Side-chain recognition between a nanobody and a metal-dependent regulator

The target is a metal-dependent transcriptional regulator from Actinomycetota, with this sequence: MEERMGAVKGSSPKTSKGTLGKDQFGEYLKHILRLEHVSSPVSTSALSESMKVAPSTVTDMLKRLAGKKLINYVPYHGITLTPEGEKLAVKAIRRHRIVERFLTDMLGFEWHEAHEEALLFENDISDEVERRLYSALNRPKVCPHGYPIPTKVEDVLVEEVTLYSLEPGEQAEVMSVKDDDPEMLRFMASLGIKPGVKVKVEVKDPFKGPMQTMVGKQKRTVGWHLANAVFVKKLR

Its site is mostly helical. Nonpolar residues, among them Phe102, Met106, Leu107, Leu133 and Leu137, lie alongside the charged Asp105, Glu117 and Arg132, while loops contribute Phe109, Ile125 and Asn138.

The binder is a 116-residue nanobody that starts as: QLQLVESGGGLVQAGGSLRLSCTASGSSDNMGWFRQGPGKEREFVAVILKVAGFKYYVDSVKGRFTISRDNAKNTLYLQMNSLKSEDTAVYYCAAWKTGPEIYRYWGKGTRVTVSS

Numbering runs sequentially along each chain and follows no antibody scheme. All structures and binding effects described here are computed, not measured.

The first candidate is F54R, in the nanobody's second binding loop, CDR2, and it is predicted to weaken the interaction relative to the start. An aromatic ring gives way to a flexible, charged side chain. Neither design can be placed reliably on the target, so no particular contact explains the loss, and Phe54 stays.

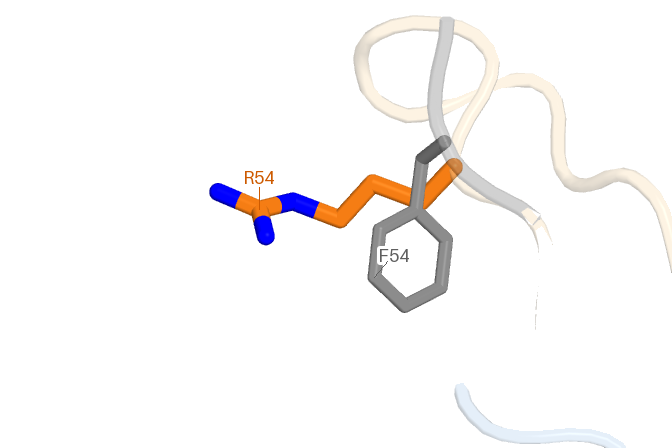
The F54R mutation, old side chain in gray and new in orange, with no target residue (blue in other close-ups) near enough to be drawn. Throughout, dashed lines are the polar contacts of just the one model drawn; the text goes by what most predictions agree on, which may be fewer bonds.

Predicted engagement of the target by the L49E variant, also altered in CDR2, wanes against the start. Its binding geometry is uncertain, but a carboxylate would be costly to bury in place of leucine. The mutation is dropped.

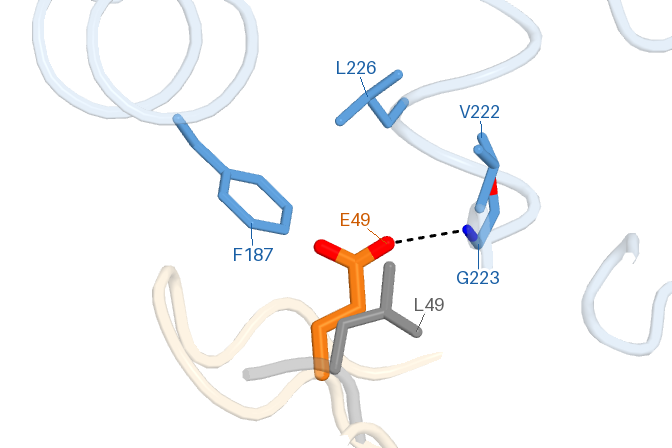
L49E, with target residues Phe187, Val222, Gly223 and Leu226.

The L49M variant's computed affinity stays near that of the start. Methionine preserves an aliphatic, nonpolar character, which may be why it is tolerated, although there are no dependable contacts to consult. Leucine is retained.

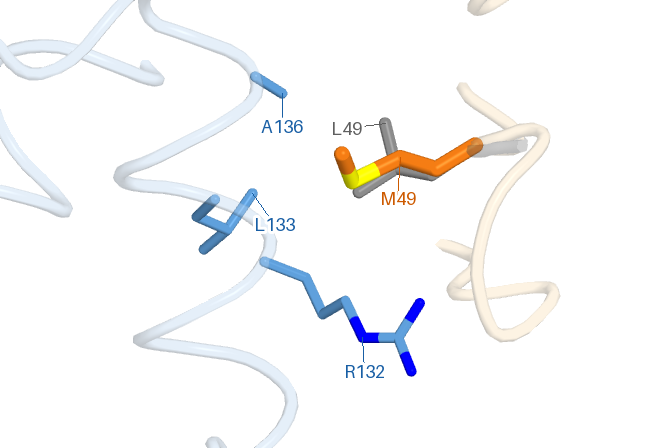
L49M, with target residues Arg132, Leu133 and Ala136.

With L49Y in place, modelled binding is weaker than for the start, which remains the best design so far. The complex is again unresolved. Together, the substitutions suggest that position 49 accepts an aliphatic chain more readily than a charge or a broad ring.

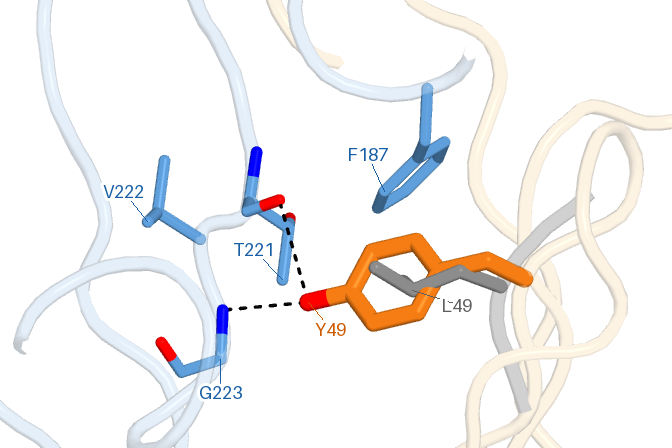
L49Y, with target residues Phe187, Thr221, Val222 and Gly223.

The thing to know about T98L, in the third binding loop, CDR3, is that it is expected to weaken the interaction. Leucine removes threonine's hydroxyl and adds bulk. Without a trustworthy pose these effects cannot be separated, and the mutation is set aside.

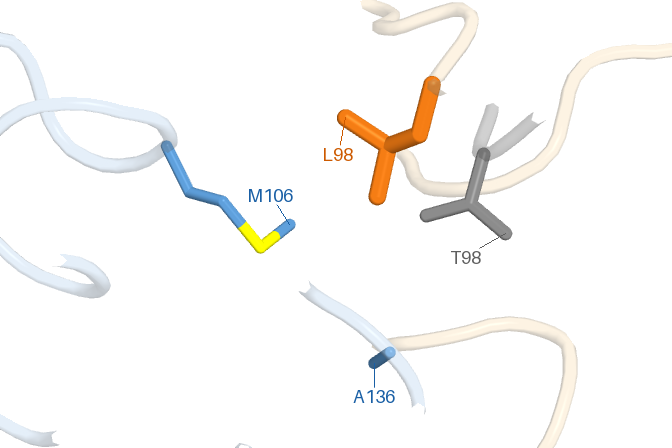
T98L, with target residues Met106 and Ala136.

Engagement by the R104L variant, changed further along CDR3, is predicted to fall below that of the start. Leucine has neither arginine's charge nor its side-chain hydrogen-bond donors. Either could matter, but the docking is too uncertain to tell, and Arg104 remains.

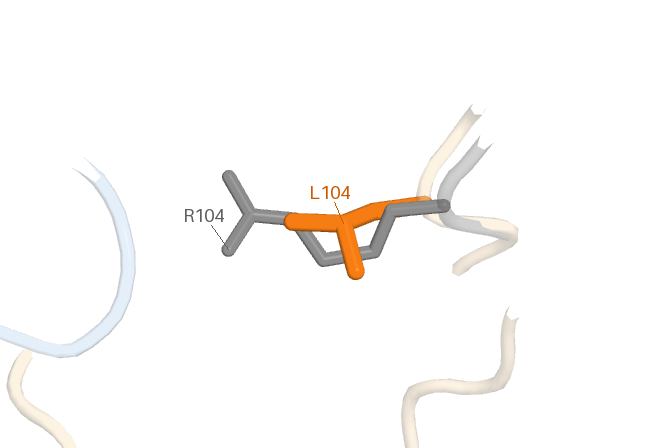
R104L, with no target residue close enough to be drawn.

The T98W variant's predicted affinity decreases, so threonine stays. No reliable contacts are available, but leucine and tryptophan both fare worse here, suggesting limited room or a preference for a small polar group.

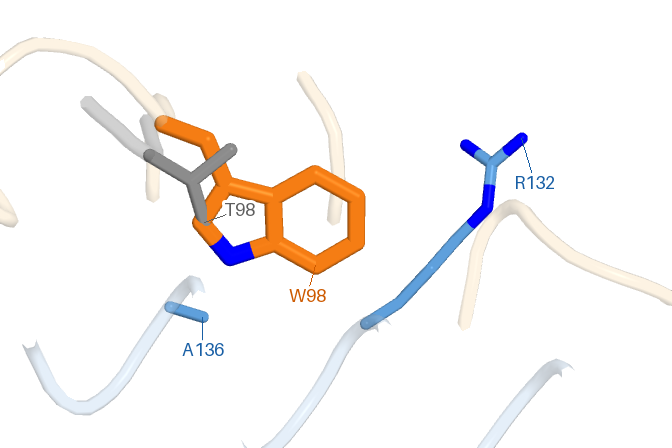
T98W, with target residues Arg132 and Ala136.

With V47Y at the edge of CDR2, computed binding is weaker than for the start. A phenol ring may crowd a space that suits valine, though the placement is too doubtful to show this. The starting sequence is still the best design so far.

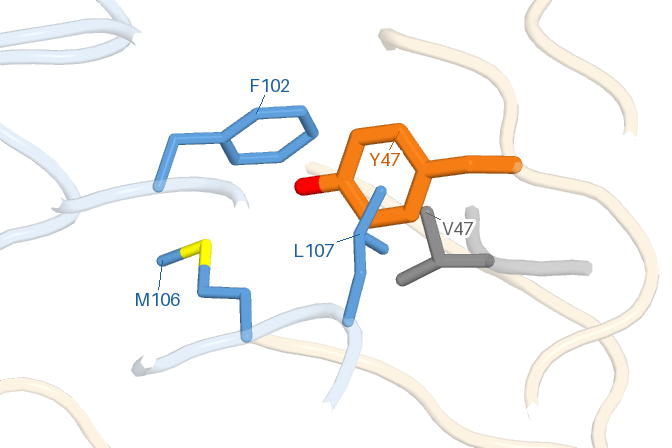
V47Y, with target residues Phe102, Met106 and Leu107.

The CDR3 mutation I102M is predicted to strengthen the interaction. Whereas the isoleucine design has no settled pose, the nanobody's Met102 rests against the target's Met5, Met106 and Leu137. Its longer, unbranched chain plausibly adapts to these nonpolar neighbours better than isoleucine can. I102M is carried forward.

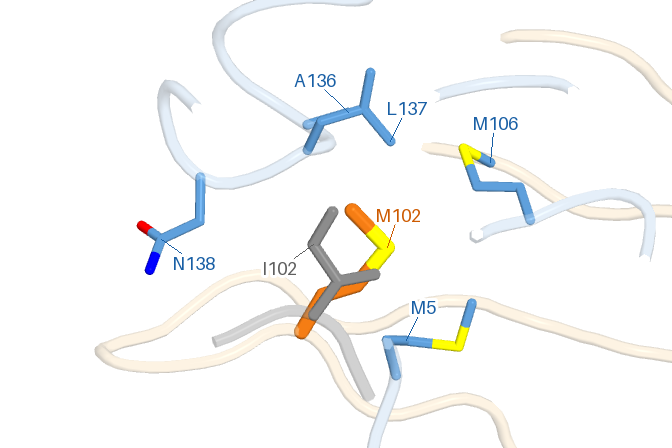
I102M, with target residues Met5, Met106, Ala136, Leu137 and Asn138.

When W96F is added in CDR3, modelled engagement persists almost unchanged. Tryptophan touches the target's Met5 and Met106, while the smaller phenylalanine keeps only Met106. Elsewhere, the nanobody's Phe44 and Tyr56 gain contact with the target's Phe109 and Leu103, respectively, perhaps offsetting the loss. With no clear advantage, the mutation is not kept.

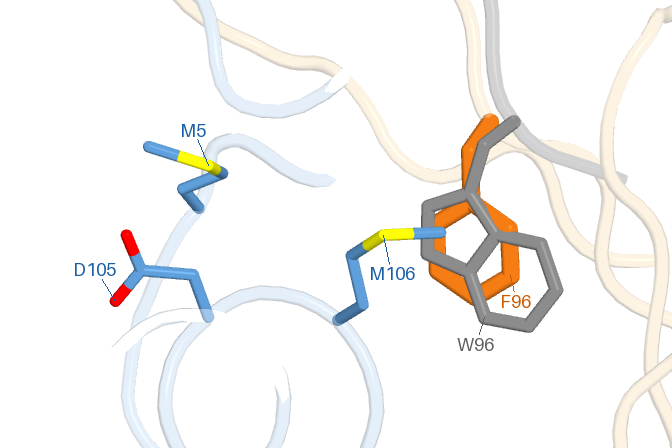
W96F, with target residues Met5, Asp105 and Met106.

The P100E variant's expected affinity decreases sharply from that of the I102M design. The backbone of Pro100, in CDR3, forms a hydrogen bond with the target's Asn138, but with glutamate the nanobody no longer has a dependable placement. Proline's ring may hold the loop in a shape that presents this backbone, and the added charge may also be unwelcome. Proline stays.

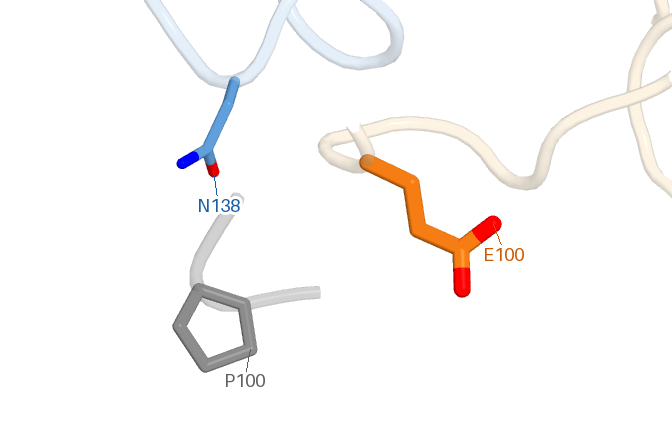
P100E, with target residue Asn138.

With Y105M at the end of CDR3, predicted binding is stronger than for the best design so far. Tyrosine lies against the target's Glu2, whereas methionine makes no lasting target contact. The nanobody shifts, bringing its Phe44 against the target's Phe109 and its Tyr56 against both Leu103 and Phe109. The benefit therefore seems indirect, although similar contacts accompany W96F without a gain and may not be the whole explanation. The design becomes I102M+Y105M.

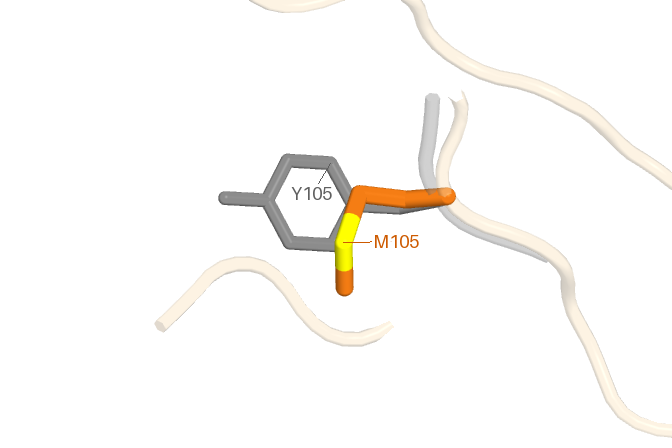
Y105M, with no target residue close enough to be drawn.

The thing to know about N30V, in the first binding loop, CDR1, is that it greatly strengthens the modelled interaction. Asparagine only grazes the target's Met106 and Ala136, while valine settles against Met106. A compact hydrocarbon probably suits that methionine better than an amide that must shed water. As the pose adjusts, the nanobody's Thr98 meets the target's Asn138, its Gly99 loses a backbone hydrogen bond to that residue, and its Phe44 leaves the target's Phe109. N30V joins the two retained mutations.

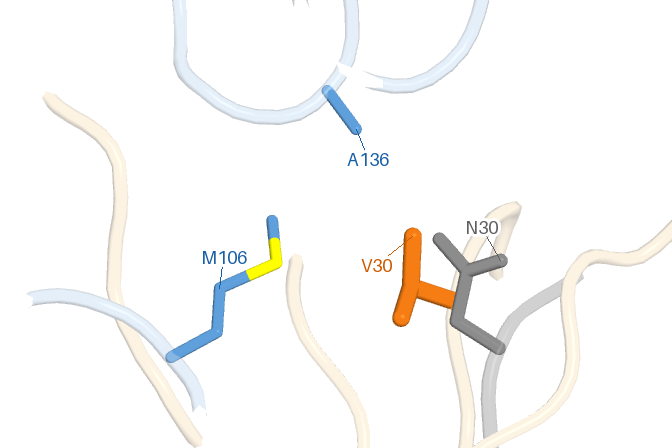
N30V, with target residues Met106 and Ala136.

When M102I restores the original isoleucine in this background, computed engagement wanes. Methionine contacts the target's Asp105, Met106 and Leu137. Isoleucine, in a shifted pose, keeps Leu137 and reaches Asn138 but gives up the other two, and the nanobody's Thr98 parts from Asn138. This supports the inference that methionine's reach toward Met106 matters, and Met102 is kept.

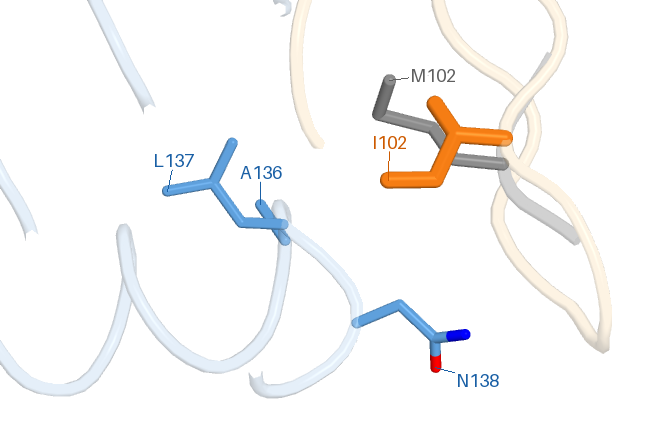
M102I, with target residues Ala136, Leu137 and Asn138.

The V30M variant's predicted affinity decreases relative to the best design so far. Methionine retains valine's contact with the target's Met106 and adds Phe102, but the nanobody moves. Although its Phe44 regains the target's Phe109, its Val47, Leu49 and Thr98 lose their respective target partners Phe102, Leu133 and Asn138. The longer chain appears to gain local contact at the expense of the wider fit, so valine stays.

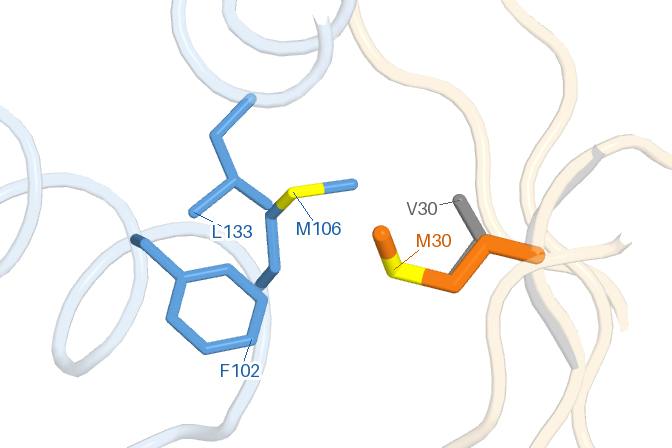
V30M, with target residues Phe102, Met106 and Leu133.

The best design overall is N30V+I102M+Y105M, which has a confidently modelled interface and is predicted to bind far better than the start. Its sequence is: QLQLVESGGGLVQAGGSLRLSCTASGSSDVMGWFRQGPGKEREFVAVILKVAGFKYYVDSVKGRFTISRDNAKNTLYLQMNSLKSEDTAVYYCAAWKTGPEMYRMWGKGTRVTVSS

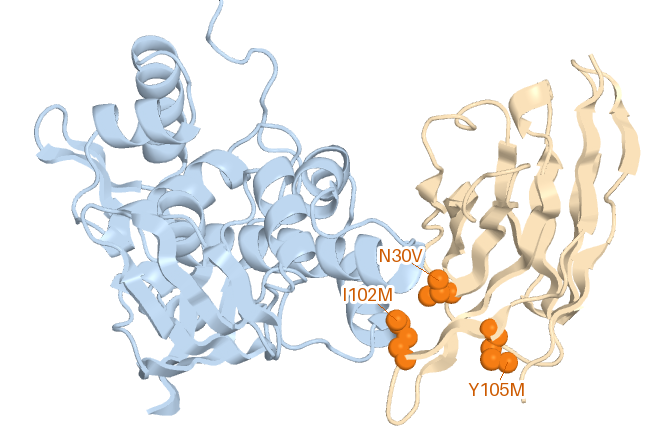
The whole final complex, with the target in pale blue, the nanobody in pale orange and the side chains of N30V+I102M+Y105M as orange spheres.

The predictions favor a binder that surrounds the target's Met106 with well-fitted nonpolar groups: compact valine at position 30, flexible methionine at 102 and an aromatic ring at 96. The nanobody's Arg104 adds a hydrogen bond to the backbone of the same methionine, which may explain why leucine is a poor substitute. At position 105, methionine is preferred to tyrosine despite making no steady contact.

A wider nonpolar surface supports this centre. The nanobody's Phe34, Phe44, Val47 and Tyr56 cover the target's Leu107, its Val47 and Phe54 meet Phe102, and its Leu49 meets Leu133. Tyr56 also hydrogen-bonds to the target's Glu117, while the small Thr98 and the backbone of Pro100 engage the target's Asn138. The predictions favor keeping these features and avoiding the charged replacements tried at binder positions 49, 54 and 100, bulky rings at 47, 49 and 98, and longer chains at 30 and 98. Nonpolar character appears to help only where the side chain's size and shape suit the surface.